# Design review: a four-helix minibinder on a putative acetyltransferase

## The starting design and how it sits

The target is a putative acetyltransferase from Alphaproteobacteria, an enzyme family that transfers acetyl groups. Every verdict on binding here derives from a predicted interface score, and the structures are modelled too; nothing has been measured.

Target sequence: MLSIRPWRPSDSGALSALYEASVRRLGARDYTPAQIEAWASLTPSPEALTARMQDGRSRLVAESNADVAGFIDIEPDGHIDLLYVAPSATGQGVARTLLETAEALAPVSGAARLYAEASETARPVFERLGFSVVARRDFEVAGVPIHNWAVEKPI

Starting binder: SLEEVIYYARRAIKRLGEEHFEVLLEIAEQMYENANSPEGIEYMEALREARESGDFDDFDAEWRIPI

Structure prediction before any mutation:
């Protein structure tokens, strides 16, 4: 059974590992090996994940059968900084449930929209949940060209 | 305000199910408190200033959303 809860500082190790596993196993469907290595090099350490909490963001953790299945970071203006699902938990509605919870509750912070820079892997999930693609974003990570998509949904 | 927290938690229940009320209320309270903390206020101030000056819309190399 899938449940959502606030993060705990003790989650940071599992979330760091989940980030890297998601990039390497799920991102590889849509990105080249060089792009995946560049993206995976950005994996935040557990300490960096904890430090990010200093900007007033909210971090929600999804659990499936008591295991961490995914997480989302939502900044006070509605920016979704992080959204990752464990490879072992795909196809269970983890991203949908996290996004639906964020959409329902973000107005509490005064957010008027949700917005994100969605990977090619995440873009279909955002679109199915009513987000609009507003721009392609092209850039480099560690000298490697890569892209994602600016997406948004008024709330 | 506390009224907004309760209002949005109740709305979320209609969408996500009544059995989740206590955790949705907890999440809503934390989201409200985080946004109104000194850190959250400082972040929103910085964001507003960046948007007014045009600096915030630059591309961002950080990666964050696989499925």
């Amino acid at each position: 059974m899938l449940s959502i809860r606030p993060w705990r500082p003790s989650d940071s190790g599992a979330l760091s590992a989940l980030y890297e596993a998601s990039v390497r196993r799920l991102g590889a469907r849509d990105y080249t090996p060089a792009q995946i290595e560049a993206w995976a090099s950005l994996t935040p350490s557990p300490e960096a994940l904890t430090a990010r909490m200093q900007d007033g963001r909210s971090r929600l953790v999804a659990e499936s059968n008591a295991d961490v299945a995914g997480f989302i970071d939502i900044e006070p203006d509605g920016h979704i900084d992080l959204l990752y699902v464990a490879p072992s938990a795909t196809g269970q509605g983890v991203a949908r449930t996290l996004l639906e919870t964020a959409e329902a509750l973000a107005p509490v912070s005064g957010a008027a929209r949700l917005y994100a820079e969605a990977s090619e892997t995440a873009r279909p999930v955002f679109e199915r949940l009513g987000f609009s693609v507003v721009a392609r974003r092209d850039f480099e990570v560690a000298g490697v060209p890569i892209h994602n998509w600016a997406v948004e949904k008024p709330i | 305000s506390l009224e907004e927290v309760i209002y949005y938690a109740r709305r979320a229940i209609k969408r996500l199910g009544e059995e989740h009320f206590e955790v949705l209320l907890e999440i809503a309270e934390q989201m409200y408190e985080n946004a109104n903390s000194p850190e959250g206020i400082e972040y929103m101030e910085a964001l507003r200033e960046a948007r007014e000056s045009g600096d915030f819309d630059d591309f961002d190399a950080e990666w964050r959303i696989p499925i």

The binder is a 67-residue bundle of four helices with a short C-terminal tail. Helix 2 lies along a greasy strip of the target, where binder Ile27 and Met31 meet target Leu105 and neighbours. Helix 1 runs beside it, with Tyr8 on target Pro107 and Val108. Helix 3 faces an acidic patch, target Asp55, Glu75 and Asp77, using Tyr43, Leu47 and Arg51. Helix 4 and the tail reach target Leu42, Trp39 and His79. Each candidate below is compared with the reference, meaning the best design so far.

## The tail, helix 4 and the core of helix 2

The first candidate is Pro66 to Met, in the tail. Regarding the target, this variant is predicted to be as good a binder as the reference, which stays unchanged. Pro66 packs on target Trp39 and Tyr84; Met66 packs on Leu82 instead, and its backbone hydrogen-bonds to Asn148. One set of contacts seems to replace the other.

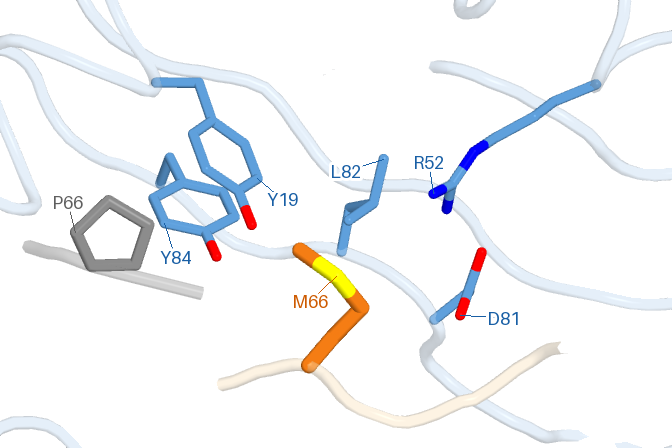
Pro66 to Met, with the old side chain gray, the new one orange and target residues blue, including Leu82 and Tyr84; the old binder is laid onto the new pose. Throughout, dashed lines are the polar contacts of just the one model drawn; the text counts only contacts that most of the models share.

Next is Leu24 to Met, on helix 2. It would seem that this swap leaves predicted affinity for the target where it was, and the reference stands. Leu24 only grazes target Thr101 and Leu105, while Met24 packs on Thr101. Both side chains are greasy and similar in size, which probably explains the small effect.

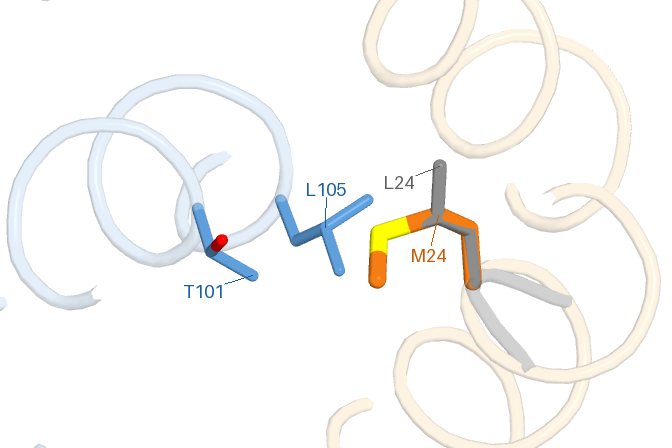
Leu24 to Met beside target Thr101 and Leu105.

The following candidate carries Trp63 to Tyr, on helix 4. Assuming the binder acquires this swap, the complex is predicted to be more stable, so Tyr63 joins the reference. Trp63 packs on target Leu42, whereas Tyr63 packs on Asp55. Elsewhere, binder Tyr43 gains a hydrogen bond to target Asp77, and Ala35 loses its packing on Pro76. The contacts don't settle which change matters.

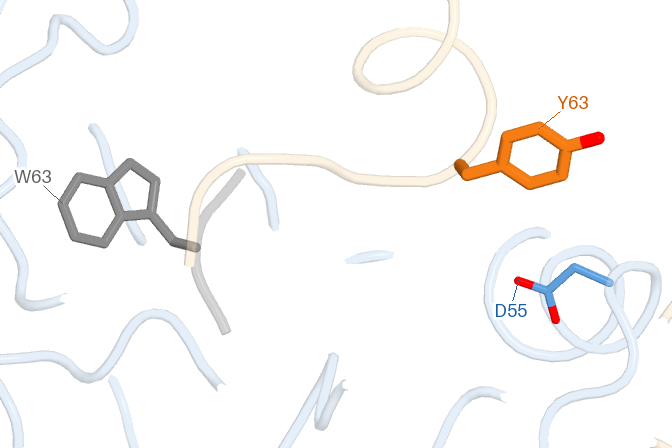
Trp63 to Tyr near target Asp55, with the old binder laid onto the new pose.

Met31 to Gln is a swap in the middle of helix 2. Regarding the target, this variant is predicted to be a far worse binder than the reference, and it is dropped. Met31 packs on target Ile74, Leu105 and Ala106. Gln31 keeps Leu105, adds Ser58 and hydrogen-bonds to the backbone of Leu105, but loses the other two. A polar amide is probably a poor exchange for a greasy chain in this pocket.

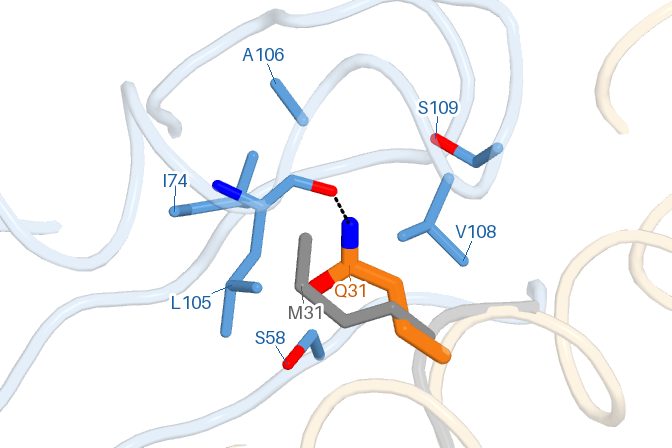
Met31 to Gln among target Ser58, Ile74, Leu105 and Ala106.

## The turn into helix 3, and the acidic patch

Ser37 to Arg changes the loop between helices 2 and 3. It would seem that this swap leaves predicted affinity lower, so Ser37 stays. Ser37 hardly meets target Gly56. Arg37 hydrogen-bonds to the backbones of Pro76 and Ser109, yet the whole pose shifts: binder Tyr8 leaves Pro107 and Val108, and Ala12 leaves Leu105. The likely cost is that a long, charged side chain doesn't fit here without moving the helices.

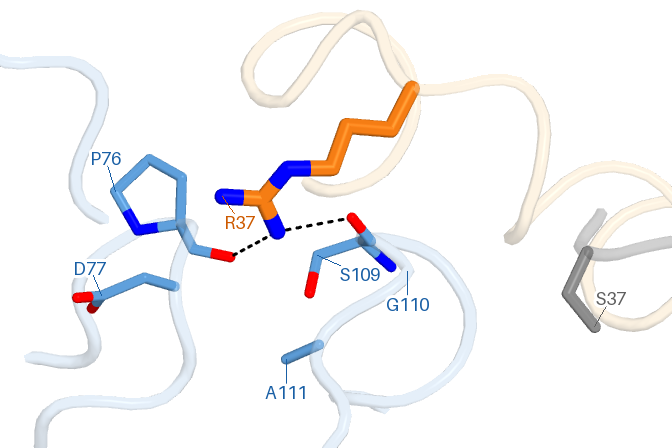
Ser37 to Arg near target Pro76, Asp77 and Ser109, with the old binder laid onto the new pose.

Tyr43 to Trp is a swap on helix 3, over the acidic patch. Assuming the binder acquires it, the complex is predicted to be less stable, and the reference keeps Tyr43. Tyr43 packs on target Asp55, Glu75, Pro76 and Asp77, with hydrogen bonds to Glu75 and Asp77. Trp43 packs on and hydrogen-bonds to Asp55 alone. The bulkier ring seems unable to serve the whole patch.

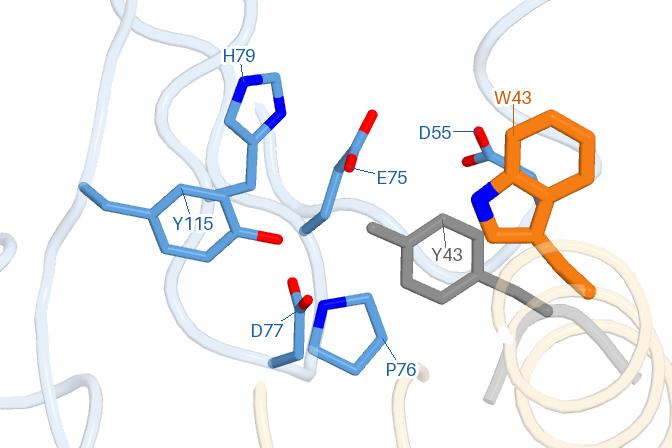
Tyr43 to Trp over target Asp55, Glu75, Pro76 and Asp77.

The next candidate pairs Ala28 to Trp, on helix 2, with Tyr43 to Arg. Regarding the target, this double variant is predicted to be a far worse binder than the reference, and neither swap is kept. Ala28 sits close to target Leu105 and Val108, and Tyr43 holds the acidic patch as before. The model can't place the new complex reliably, so no new contacts can be read, and the blame can't be divided between the swaps.

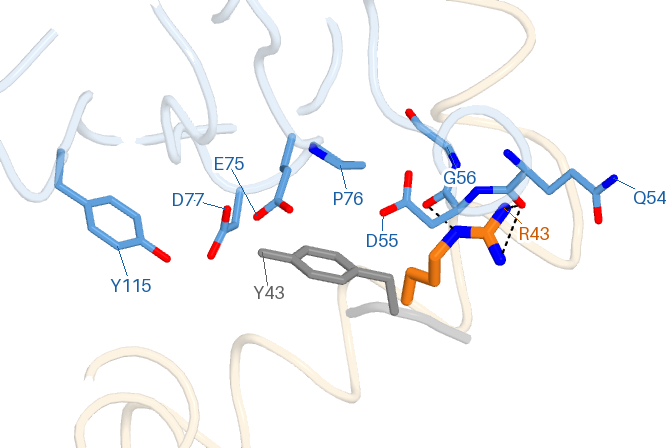
Tyr43 to Arg, with target Asp55, Glu75, Pro76 and Asp77 drawn.

## The edge of helix 2, the tail arginine and helix 1

Tyr32 to Glu sits at the edge of helix 2. It would seem that this swap leaves predicted affinity where it was, and the reference is unchanged. Tyr32 and Glu32 both pack on target Val108. A few contacts vanish elsewhere, among them the hydrogen bond from Tyr43 to Asp77, without a visible penalty; the contacts don't explain why.

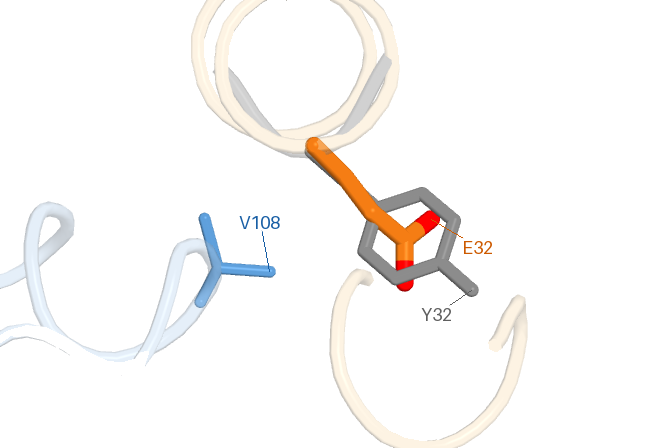
Tyr32 to Glu beside target Val108.

Arg64 to Asn changes the start of the tail. Assuming the binder acquires this swap, the complex is predicted to be less stable, so Arg64 remains. Arg64 forms salt bridges with target Glu75 and Asp77 and hydrogen bonds to His79 and Tyr115. Asn64 instead hydrogen-bonds to the backbones of Ile80 and Asp81, and the pose shifts. Losing a positive charge beside two acids is the likely cost.

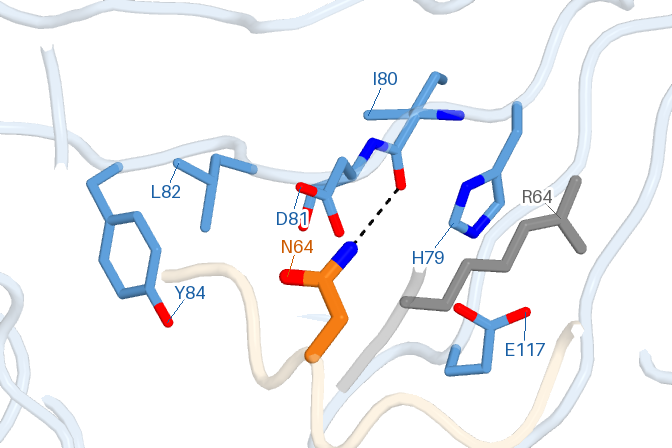
Arg64 to Asn near target His79, Ile80 and Asp81, with the old binder laid onto the new pose.

Tyr8 to His is a swap on helix 1. Regarding the target, this variant is predicted to be a worse binder than the reference, which keeps Tyr8. Both side chains pack on target Pro107 and Val108. Histidine's ring is smaller and more polar, so it may cover these greasy residues less well.

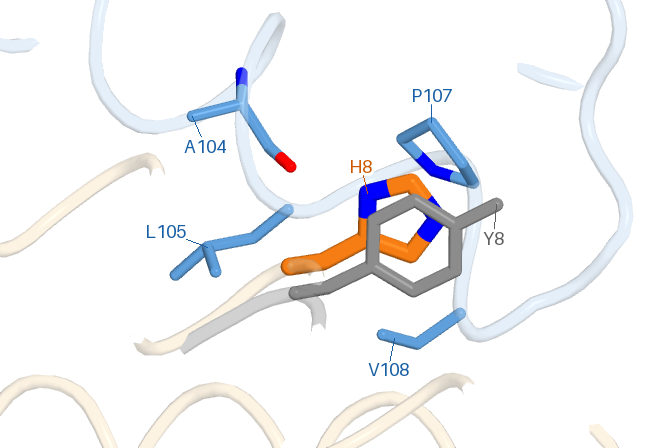
Tyr8 to His against target Pro107 and Val108.

## Helix 3 and the tail

Leu47 to Glu is on helix 3, facing the acidic patch. It would seem that this swap leaves predicted affinity lower, and it is not carried forward. Leu47 packs on target Asp77; Glu47 puts a second negative charge next to it. Repulsion between the two acids is the likely reason.

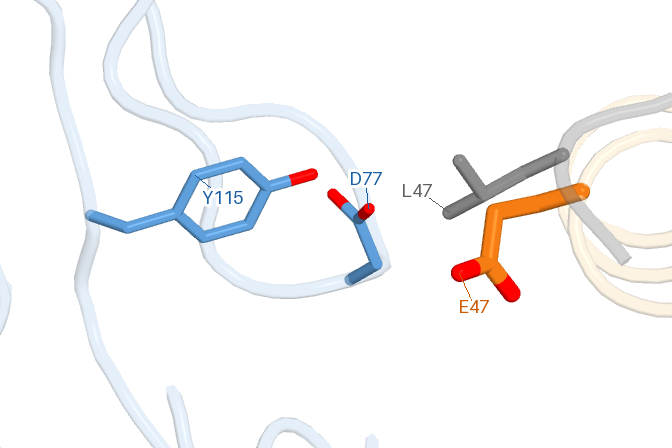
Leu47 to Glu facing target Asp77.

Ile65 to Tyr is in the tail. Assuming the binder acquires this swap, the complex is predicted to be far more stable, and Tyr65 enters the reference. Both Ile65 and Tyr65 pack on target Arg52. A large aromatic ring can cover more of an arginine side chain, which may help, but the contacts don't account for so large a gain.

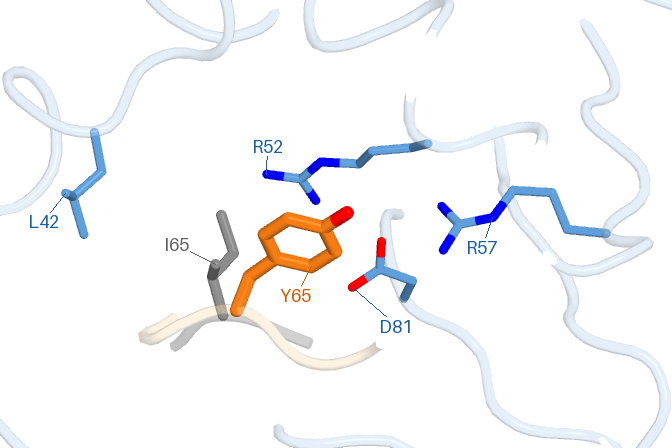
Ile65 to Tyr near target Arg52, Leu42 and Asp81.

The next candidate joins Glu4 to Leu, on helix 1, with Arg64 to Glu. Regarding the target, this double variant is predicted to be a worse binder than the reference, and both swaps are dropped. Glu4 only brushes target Val108, while Leu4 packs on it. Arg64 gives up its salt bridge with Glu75 and its contacts with His79 and Tyr115; Glu64 pairs with Arg137 instead. The reversed charge beside Glu75 is a plausible cause, though the pair was not separated.

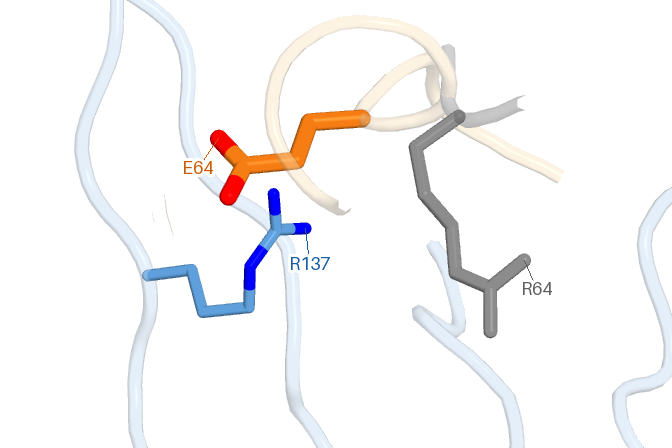
Arg64 to Glu near target Arg137, with the old binder laid onto the new pose.

## Helix 4, the helix 1 and 2 seam, and back to the patch

Glu62 to Ser is on helix 4. It would seem that this swap leaves predicted affinity far lower, so Glu62 stays. Neither side chain steadily touches the target. Binder Ala12 loses Leu105 and Tyr43 loses Asp77, but the contacts don't explain so large a drop.

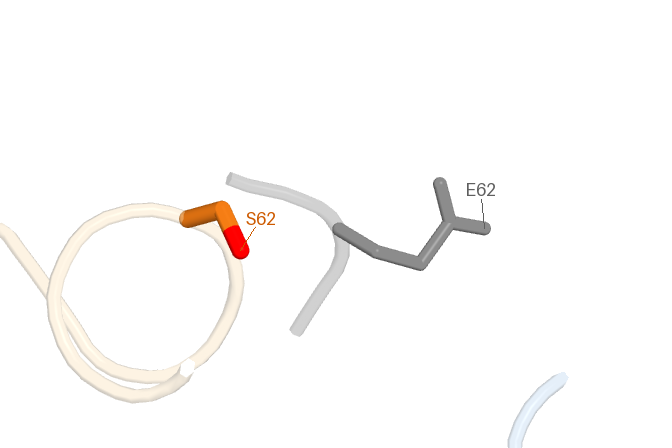
Glu62 to Ser, with no target residue close enough to be drawn and the old binder laid onto the new pose.

Glu4 to Asp and Ala28 to Val come together on helices 1 and 2. Assuming the binder acquires both, the complex is predicted to be far less stable, and neither is kept. Asp4 loses the faint contact Glu4 has with target Val108; Val28 packs on Val108, which Ala28 barely reaches. Meanwhile binder Met31 loses Ala106 and a backbone hydrogen bond to Ser109. The bulkier Val28 may disturb its neighbours, but the effects can't be separated.

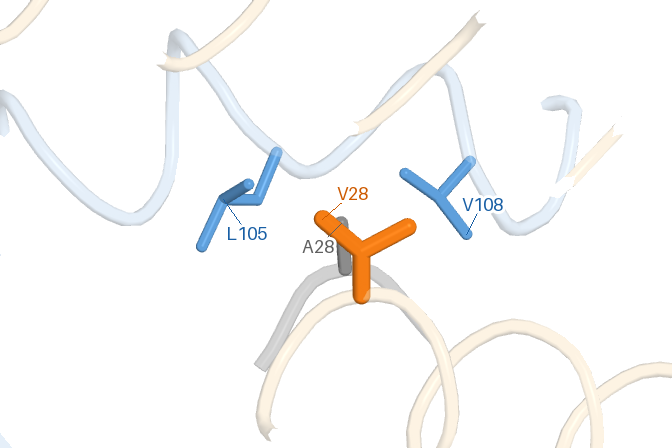
Ala28 to Val near target Leu105 and Val108.

Ile13 to Ala, on helix 1, is paired with Tyr63 to Trp, on helix 4. Regarding the target, this double variant is predicted to be a better binder than the reference, and both swaps carry forward. Position 13 has no steady target contact before or after, and both Tyr63 and Trp63 pack on Asp55. Binder Leu16 gains packing on Glu100. Nothing here shows which swap helps.

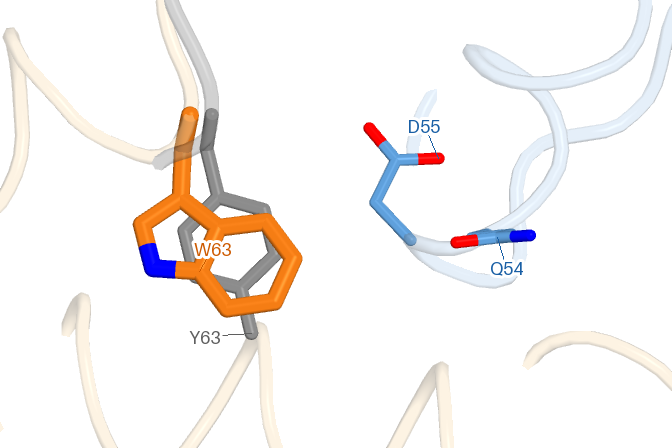
Tyr63 to Trp beside target Gln54 and Asp55.

Glu39 to Asn and Tyr43 to Phe are both on helix 3. It would seem that this pair leaves predicted affinity far lower, so the reference keeps Glu39 and Tyr43. Glu39 packs on target Gln54, and Tyr43 covers the acidic patch with a hydrogen bond to Asp77. Asn39 and Phe43 hold no steady target contact, and the pose shifts. Phenylalanine lacks the hydroxyl that suits this polar patch, a likely but unisolated factor.

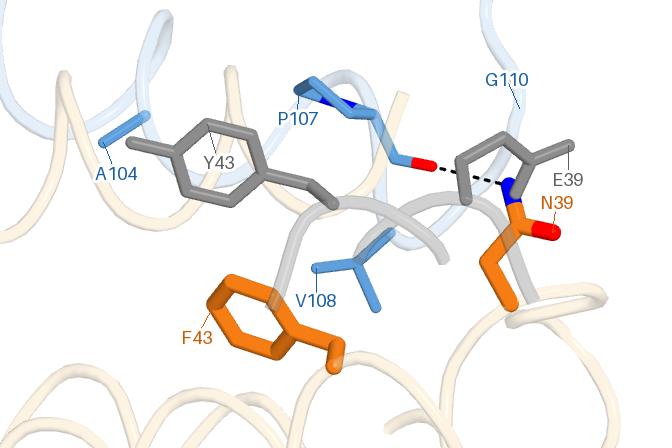
Glu39 to Asn and Tyr43 to Phe, with target Ala104, Pro107, Val108 and Gly110 drawn and the old binder laid onto the new pose.

Arg64 to Ser returns to the tail. Assuming the binder acquires this swap, the complex is predicted to be far less stable, and Arg64 is retained. Arg64 bridges to target Glu75, packs on His79 and hydrogen-bonds to Tyr115. Ser64 hydrogen-bonds to the backbone of Leu83, and the pose shifts. A short, neutral side chain can't replace the charge pairing.

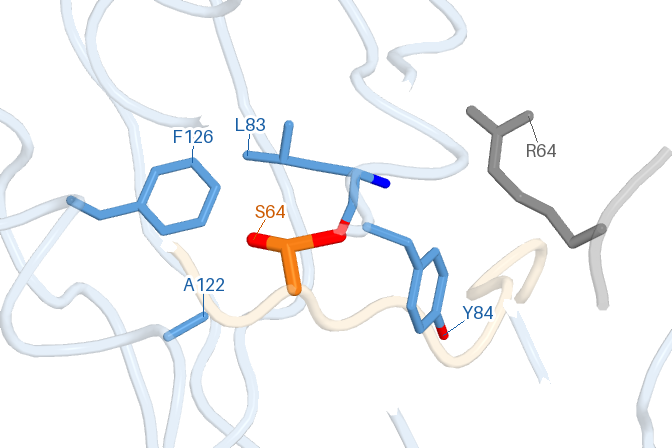
Arg64 to Ser near target Leu83 and Tyr84, with the old binder laid onto the new pose.

## The best design

The best design is the reference carrying Ala13, Trp63 and Tyr65. Since position 63 has returned to tryptophan, it differs from the start only by Ile13 to Ala and Ile65 to Tyr. It is predicted to bind far better than the start.

Final binder: SLEEVIYYARRAAKRLGEEHFEVLLEIAEQMYENANSPEGIEYMEALREARESGDFDDFDAEWRYPI

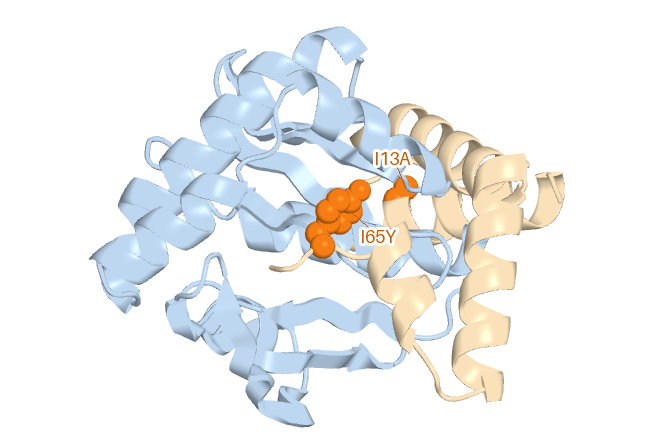
The whole final complex, target pale blue and binder pale orange, with the side chains that differ from the start as orange spheres.

## What this target wants from a binder

The predictions favor a greasy centre on helix 2. Met31 suits target Leu105 and Ala106, and a polar amide there is costly. On helix 1, Tyr8 is preferred to histidine against Pro107 and Val108.

Over the acidic patch, they favor Tyr43, which combines a ring with a hydroxyl. Tryptophan alone does worse; arginine and phenylalanine fail only in pairs, so their own effects stay uncertain. Leu47 is better left uncharged than made acidic beside Asp77. Arg64 should stay positive near Glu75: asparagine and serine each lose out, and glutamate does so alongside another swap.

In the tail, Tyr65 on Arg52 brings the largest gain. Position 63 accepts tyrosine or tryptophan, with the better choice apparently depending on the rest of the binder. Positions 24, 32 and 66 tolerate the single swaps tried.

What to avoid, on these predictions, is a long charged side chain at position 37, or serine at position 62 even though it touches nothing. Bulk at position 28 is suspect but never tested alone.